The target was the acyl carrier protein from Streptosporangium: MELNERVTETVIRLLADVLPGGMDLTPQSSLREHGLDSISAVRVWFELQREFSLDLPVEKLGECANPAQLAACVIEELDGAPEGGPHGEPREGHSQPT

The starting antibody Fv, numbered sequentially along each chain, was: VH: QVQLQESGAELVRPGASVKLSCKASGYTSAFSSMNWVKQRPGQGLEWIGNINPDTGIINYNQKFKDKATLTVDKSSNTAYIQLSSPTSEDSAVYYCTRDERAHTYWGQGTTLTVSA VL: DIQLTQSPALMSASPGEKVTMTCSASSSVVDVYWYQQKPRSSPKPWIYLTSKLASGVPARFSGSGSGTSYSLTISSMEAEDAATYYCQQHKKGTSTFGGGTKLELK

The predicted pose of the binder on its target:
């Protein structure tokens, strides 16, 4: 199975677990119209980072209108991902020096 | 940062219409929904439902489907909850919340008292 | 709807004691969130995505779990930790809270 097809399948599977009516998702389905919320988006983002061992910028979630675009974001990061830094910050804007 | 400003405390008679409000200010995202949470005196938290201000999508806890109506005024960034036929069981603090990424913002709560 | 059962409903701990409370789901969930609430105050975000500490939460707190079984642990009780703790889950656009665990200072 081609990488693009595998990534797209994984994205749709993770989204189906969190979205209402997720069984009807296609790569072109509108994430907004399917009720993607902030909690579910962060959850999918964390799972994608773990699944593919990459550091996916969280702001990309807000730029993706459908599963195909999210898959493209993942593939772009895989192509450019440096070895040895797979995890991003899951916490948004609230990390303080500790 | 998101700030949530809830309407003031309400004292109503049973059956009187009641509508509580929550105005969000600060940066909010398109994925973010306004939630409502009920807490009776000395009791736990109950999620009532949410509404996405951009899409109008509403989700209800089944327990509250016939009690609560959620609406939003997008131009004022204000969410509303209307309670039908209030009884003493509806006397509680009502919180509005908003999930922004992994952080949940809470209003300070609105106390509703339904007098017997 | 998914039910969350928190145990125990009420517990006490002396300063320095390890505290563990649980949140059990009626069916499998992906993650739970924890909130701390003190009297006359709104709940505060405490733990998100099962194990990640919210901003400002002391490192003595931790969360763990998967599937139907989740927990919040305080490695060493402090007086300021006396509060009620609620778990919450999100699934398919809806949400549920547990009934709470009230933690008292012994």
């Amino acid at each position: 199975m081609e990488l693009n097809e595998r990534v797209t399948e994984t994205v749709i599977r993770l989204l189906a677990d969190v979205l209402p009516g997720g069984m009807d998702l296609t790569p072109q389905s509108s994430l907004r119209e399917h009720g993607l919320d902030s909690i579910s988006a962060v959850r999918v983002w964390f799972e994608l980072q773990r699944e593919f061992s990459l550091d996916l910028p969280v702001e990309k979630l807000g730029e993706c209108a459908n599963p195909a675009q999210l898959a493209a974001c993942v593939i772009e990061e895989l192509d450019g991902a440096p070895e040895g830094g797979p995890h991003g910050e899951p916490r948004e804007g609230h990390s303080q020096p500790t | 940062q998101v700030q949530l400003q809830e309407s003031g405390a309400e004292l109503v008679r049973p059956g009187a219409s009641v509508k509580l409000s929550c105005k969000a200010s600060g940066y909010t995202s398109a994925f973010s929904s306004m939630n409502w949470v009920k807490q009776r005196p000395g009791q736990g938290l109950e999620w009532i439902g949410n509404i996405n201000p951009d899409t109008g999508i509403i989700n209800y806890n089944q327990k509250f489907k016939d009690k609560a109506t959620l609406t939003v005024d997008k131009s004022s960034n204000t969410a509303y909850i209307q309670l039908s036929s209030p009884t003493s069981e509806d006397s509680a603090v009502y919180y509005c919340t908003r999930d922004e990424r992994a952080h949940t913002y809470w209003g300070q709560g609105t106390t509703l008292t339904v007098s017997a | 709807d998914i039910q969350l059962t928190q145990s125990p409903a009420l517990m006490s701990a002396s300063p320095g004691e390890k505290v563990t409370m649980t949140c059990s789901a009626s069916s499998s969930v992906v993650d739970v969130y924890w909130y701390q609430q003190k009297p006359r105050s709104s709940p505060k975000p405490w733990i998100y995505l099962t194990s990640k500490l919210a901003s400002g939460v002391p490192a003595r707190f931790s969360g763990s779990g998967s599937g139907t079984s989740y927990s919040l642990t305080i490695s060493s009780m402090e007086a300021e930790d006396a509060a009620t703790y609620y778990c919450q889950q999100h699934k398919k656009g809806t949400s549920t809270f547990g009934g709470g665990t009230k933690l008292e200072l012994k």

All structures and binding effects described here were computed rather than measured.

In trial 1, after heavy F31W and light Y48N, predicted affinity fell below that of the starting design, which remained the parent. Heavy Phe31 had rested against target Leu36, Asp37 and Gly62, its backbone hydrogen-bonded to that of Ser38, while light Tyr48 was a framework residue without stable target contact. The variant could not be placed reliably, and neither substitution could be blamed alone.

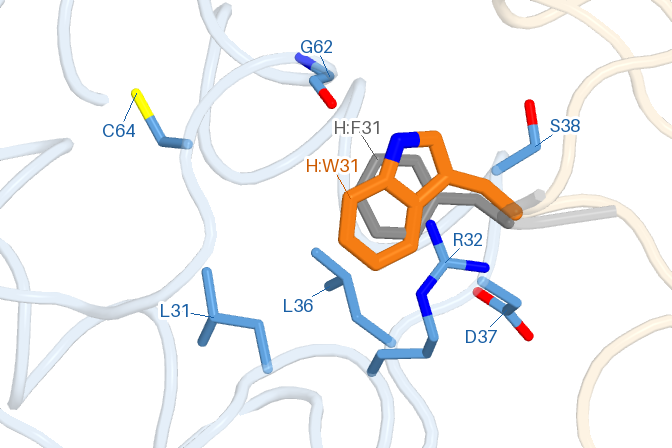
Heavy F31W is shown near target Leu36, Asp37, Ser38 and Gly62, with the old side chain gray, the new one orange and target residues blue. In every panel, a dashed line is a polar contact in that particular model; only those that persist from model to model count as bonds in the text.

Trial 2 made heavy D99N: predicted binding deteriorated, and the parent stayed. Heavy Asp99, in CDR-H3, had lain against target Ile39. Asparagine kept the shape and removed the charge, but without a dependable model of this complex the cause was unclear.

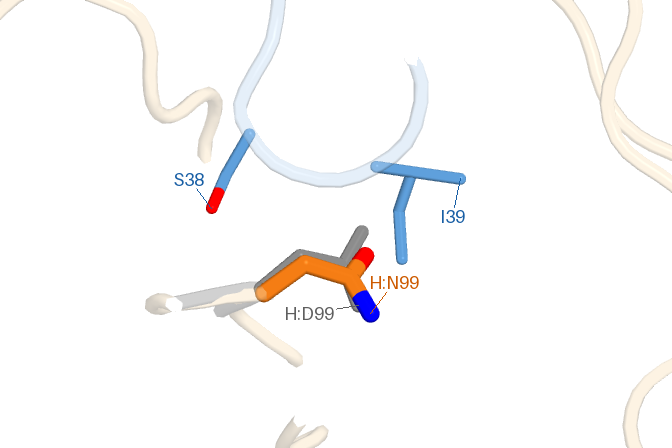
Heavy D99N is overlaid on the parent's pose beside target Ser38 and Ile39.

For light S55N, in trial 3, binding was expected to hold. Neither residue at this CDR-L2 position engaged the target consistently. Light Leu49 picked up contact with target Phe46 to no evident benefit, and the substitution was not kept.

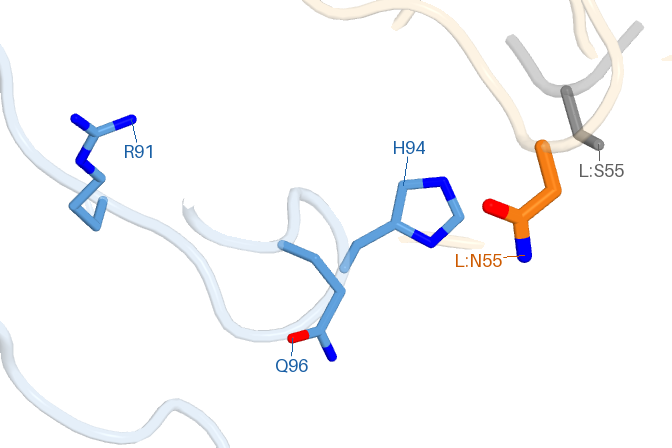
Light S55N is shown with target Arg91, His94 and Gln96.

After heavy R101W, in trial 4, modelled affinity was far higher. Heavy Arg101, in CDR-H3, had offered only a backbone hydrogen bond to target Ser38. Tryptophan preserved that bond and settled against target Ser38, Ala41, Val42, Val58, Glu59 and Gly62. The binder shifted, and light Leu49 met target Val42 and Phe46. A broad indole ring probably suited this largely nonpolar helical surface better than a flexible, charged side chain. The variant became the parent.

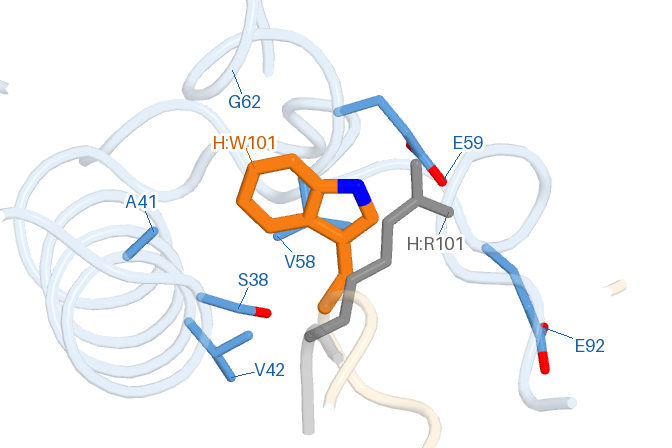
Heavy R101W is shown among target Ser38, Ala41, Val42, Val58, Glu59 and Gly62.

In trial 5, heavy D99N, now alongside heavy Trp101, was predicted to bind about as well as the parent and was not adopted. Both residues touched target Ile39 and made a backbone hydrogen bond to Ser38. The earlier penalty had vanished, suggesting that the value of this charge depended on its surroundings.

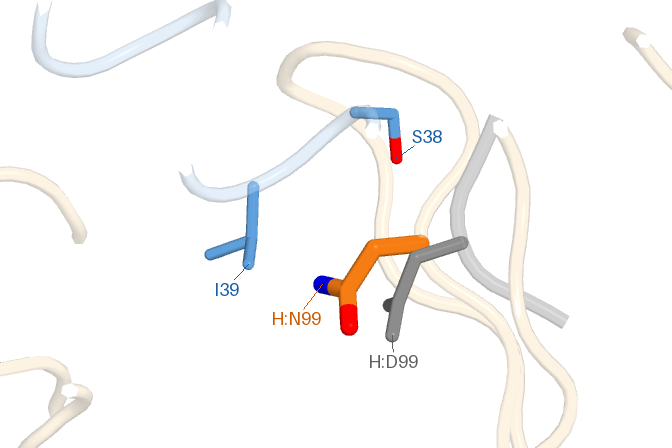
Heavy D99N is shown beside target Ser38 and Ile39.

The light S55R variant of trial 6 was expected to bind about as tightly as the parent, which stayed. Like serine and asparagine here, arginine found no lasting partner on the target, despite its reach and charge.

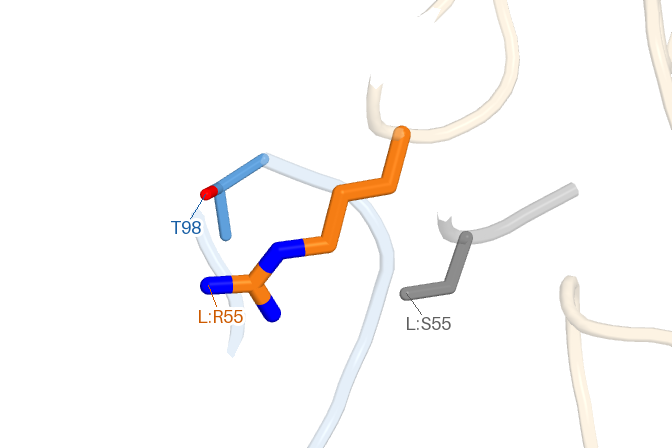
Light S55R is shown with target Thr98.

Following heavy I57S, in trial 7, computed affinity was maintained. This CDR-H2 isoleucine had only grazed target Arg32, so little was apparently lost when serine made no stable contact. Light Leu49 gained contact with target Arg43, but the parent was retained.

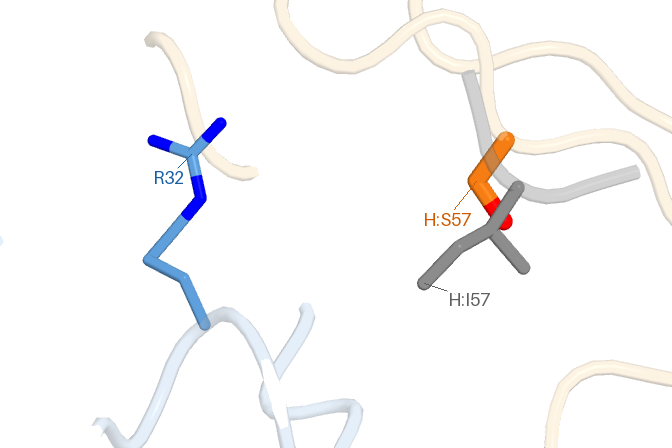
Heavy I57S is shown near target Arg32.

Trial 8 made light L53Y: predicted binding held steady. Neither leucine nor tyrosine at this CDR-L2 position stayed in touch with the target, and the substitution was dropped.

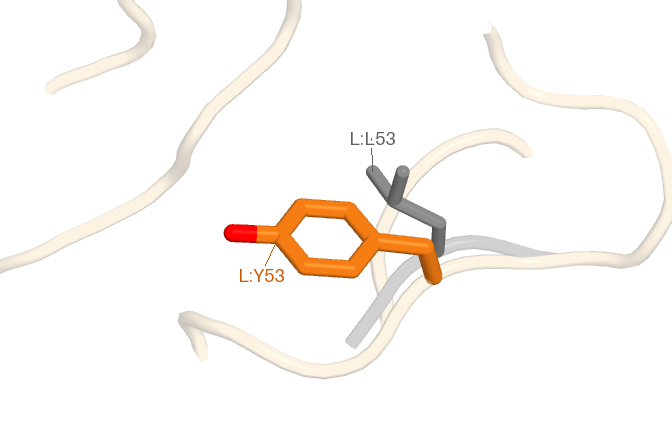
Light L53Y is shown with no target residue close enough to draw.

For heavy T55S with light K92R, in trial 9, binding was expected to rise, and both were carried forward. In CDR-H2, serine brushed target Arg32 just as threonine had. In CDR-L3, light Lys92 had hydrogen-bonded to the backbone of target Leu19, whereas arginine lay against Leu19, formed a salt bridge with Asp17 and paired backbones with Val18. Heavy Ser33 also gained a hydrogen bond to target Asp37, and heavy Phe31 and Ala102 gained packing, while light Tyr33 and Lys52 lost some. The salt bridge was a plausible contributor, but neither substitution was tested alone.

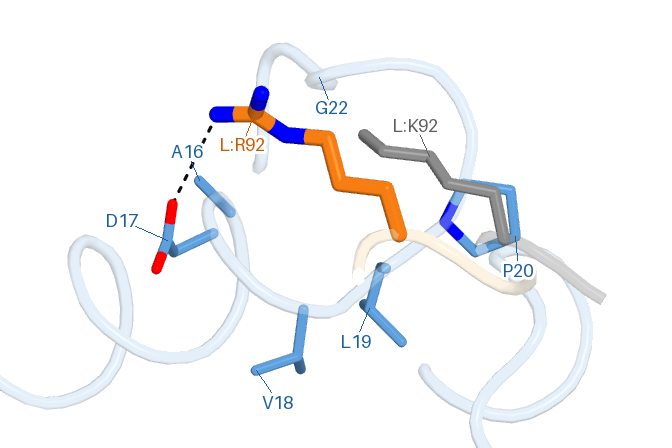
Light K92R is shown beside target Ala16, Asp17, Val18 and Leu19.

After heavy D99Q, in trial 10, predicted affinity was far lower, and aspartate stayed. Glutamine kept the contacts with target Ser38 and Ile39, but the binder moved. Heavy Ser33 lost its bond to target Asp37, heavy Phe31 its packing against target Ser38, and heavy Trp101 its contact with target Val42. Since asparagine had been tolerated alongside heavy Trp101, the extra length may have mattered more than the lost charge.

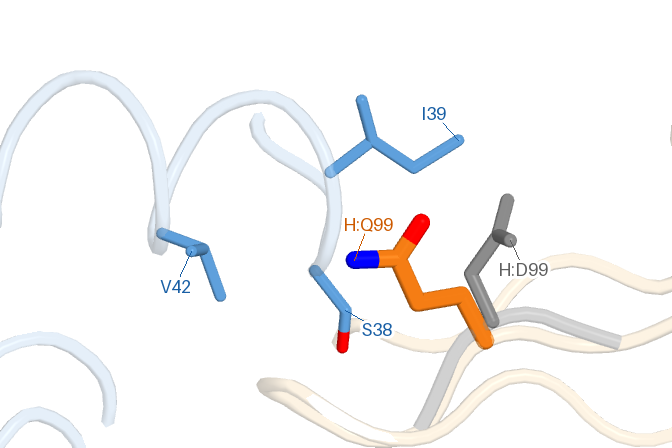
Heavy D99Q is shown with target Ser38, Ile39 and Val42.

The heavy N59V variant of trial 11 was predicted to bind more avidly than the parent and replaced it. This CDR-H2 asparagine had scarcely reached target Pro20, whereas valine nestled against it, plausibly a better match for the nonpolar ring. Heavy Asn52 gained a hydrogen bond to the backbone of target Gly35, and heavy Ile57 met target His34. Light-chain contacts also rearranged, with light Val30 leaving target Arg43 for a backbone bond to Arg50.

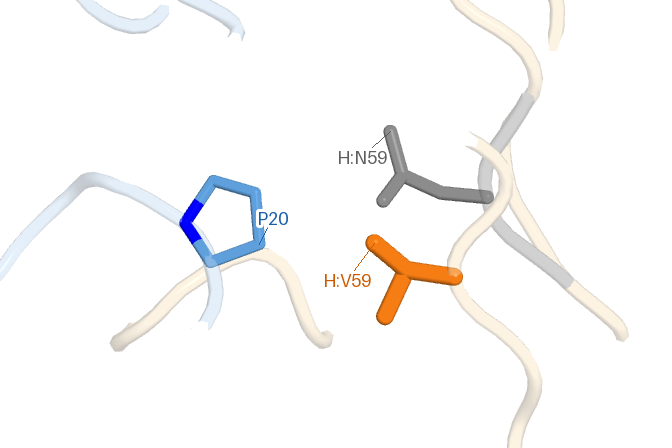
Heavy N59V is shown beside target Pro20.

With heavy S29F and light V30D, the variant of trial 12 was expected to bind much more weakly and was discarded. Heavy position 29, in CDR-H1, had no consistent contact either way. In CDR-L1, light Val30 had lain against target Phe46 and Glu47 and bonded to Arg50, while aspartate sat against Arg43 instead. The pose changed, and heavy Ser32 and Ser33 lost their hydrogen bonds to target Ser38 and Asp37. A carboxylate may have been unwelcome beside an aromatic ring and another acid, though the two substitutions were never separated.

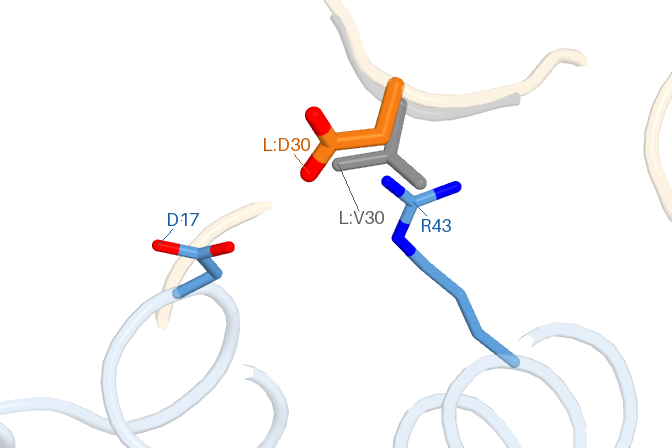
Light V30D is shown near target Asp17 and Arg43, with the parent overlaid on the new pose.

Following heavy S33T, in trial 13, computed affinity decreased sharply, and serine was retained. This CDR-H1 serine had hydrogen-bonded to target Asp37, which threonine merely leaned against. The bonds from heavy Ser32 to target Ser38 and from heavy Asn52 to target Gly35 also disappeared. The added methyl group probably disturbed a closely fitted polar network.

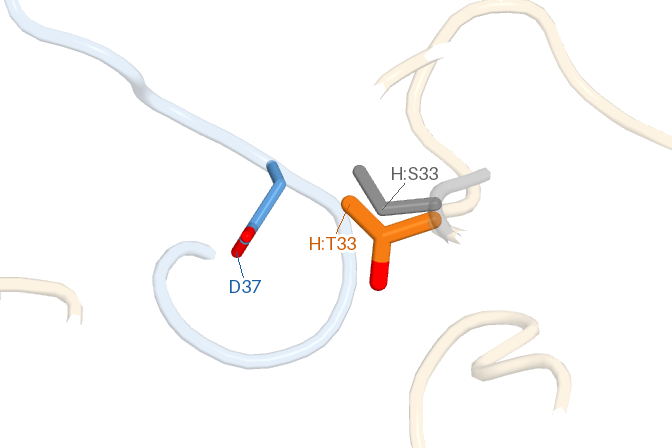
Heavy S33T is shown beside target Asp37, with the parent overlaid on the new pose.

Trial 14 made heavy V59F: predicted binding deteriorated greatly, and valine stayed. Phenylalanine still touched target Pro20, but the binder was displaced, and heavy Ser32 and Ser33 again lost their hydrogen bonds. Taken with asparagine and valine, this suggested a site that rewarded a nonpolar side chain only if it was compact.

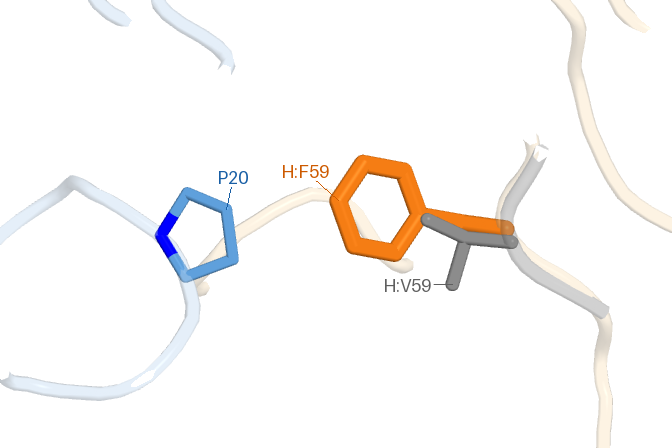
Heavy V59F is shown beside target Pro20, with the parent overlaid on the new pose.

For light D31G, in trial 15, binding was expected to hold, and the parent was unchanged. This CDR-L1 aspartate had formed a salt bridge with target Arg43 and touched Phe46. Glycine did neither, and light Val30 lost contacts too, while light His90 now bonded to target Arg43 through backbone. The contacts did not explain why these losses cost so little.

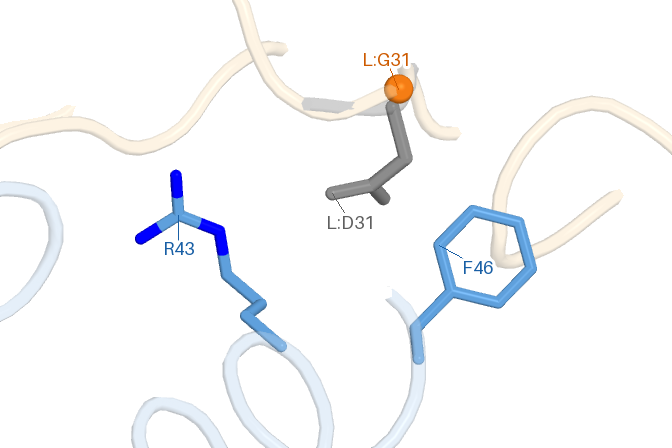
Light D31G is shown with target Arg43 and Phe46.

After heavy F31R, in trial 16, modelled affinity was about the same, and phenylalanine was kept. Arginine gave up the ring's packing against target Leu36, Asp37, Ser38 and Gly62 but preserved the backbone pairing with Ser38. Heavy Asp54 added a backbone bond to target Arg32. The main chain at heavy position 31 may thus have mattered more than the ring.

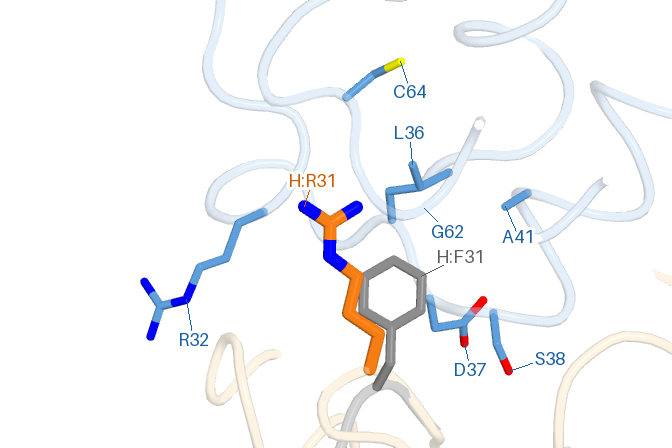
Heavy F31R is shown near target Leu36, Asp37, Ser38 and Gly62.

The heavy W101F variant of trial 17 was predicted to bind less avidly than the parent and was set aside. Phenylalanine retained the backbone bond to target Ser38 and the packing against Ser38, Val42 and Val58, but no longer reached Glu59. The smaller ring presumably covered this surface less fully.

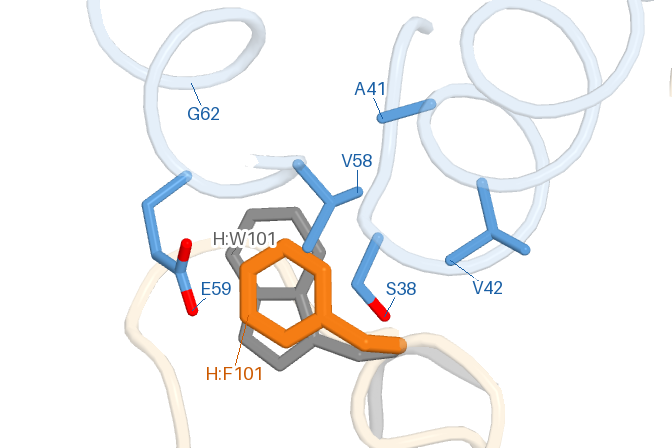
Heavy W101F is shown among target Ser38, Val42, Val58 and Glu59.

The best design overall came from trial 11 and carried heavy T55S, N59V and R101W with light K92R. It was predicted to bind far better than the start, with moderate confidence in the modelled interface. Its sequence was: VH: QVQLQESGAELVRPGASVKLSCKASGYTSAFSSMNWVKQRPGQGLEWIGNINPDSGIIVYNQKFKDKATLTVDKSSNTAYIQLSSPTSEDSAVYYCTRDEWAHTYWGQGTTLTVSA VL: DIQLTQSPALMSASPGEKVTMTCSASSSVVDVYWYQQKPRSSPKPWIYLTSKLASGVPARFSGSGSGTSYSLTISSMEAEDAATYYCQQHKRGTSTFGGGTKLELK

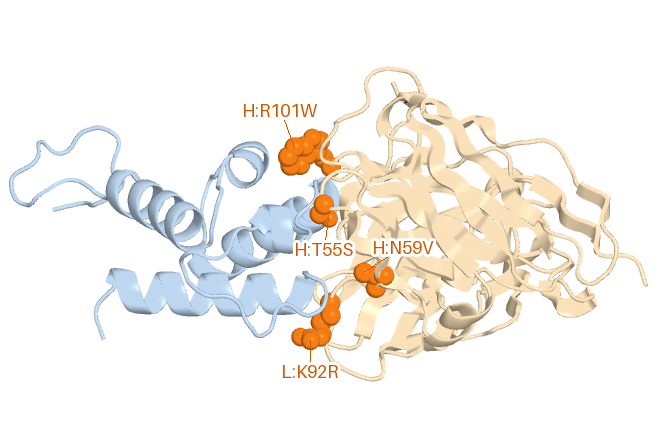
The whole final complex is shown with the target pale blue, the binder pale orange and the side chains that differ from the start as orange spheres.

The predictions favored, above all, a large aromatic side chain at heavy 101, with tryptophan preferred to phenylalanine or arginine over target Val42, Val58 and Glu59. They also favored a compact nonpolar residue at heavy 59 against target Pro20, serine at heavy 33 to bond with target Asp37, and a short side chain at heavy 99 beside target Ile39, where aspartate was the safest choice. Backbone bonds from heavy 31, 99 and 101 converged on target Ser38. Arginine at light 92, near target Asp17, was favored as part of a pair with heavy Ser55.

Light 31, 53 and 55 tolerated the substitutions tried, as did heavy 57 before it met target His34, and heavy 31 accepted arginine. The predictions disfavored extra bulk at heavy 33, 59 and 99, as well as the pairs heavy F31W with light Y48N and heavy S29F with light V30D. Every large predicted loss coincided with the breaking of the bond between heavy Ser33 and target Asp37, which pointed to the fit around target Asp37 and Ser38 as the feature most worth preserving.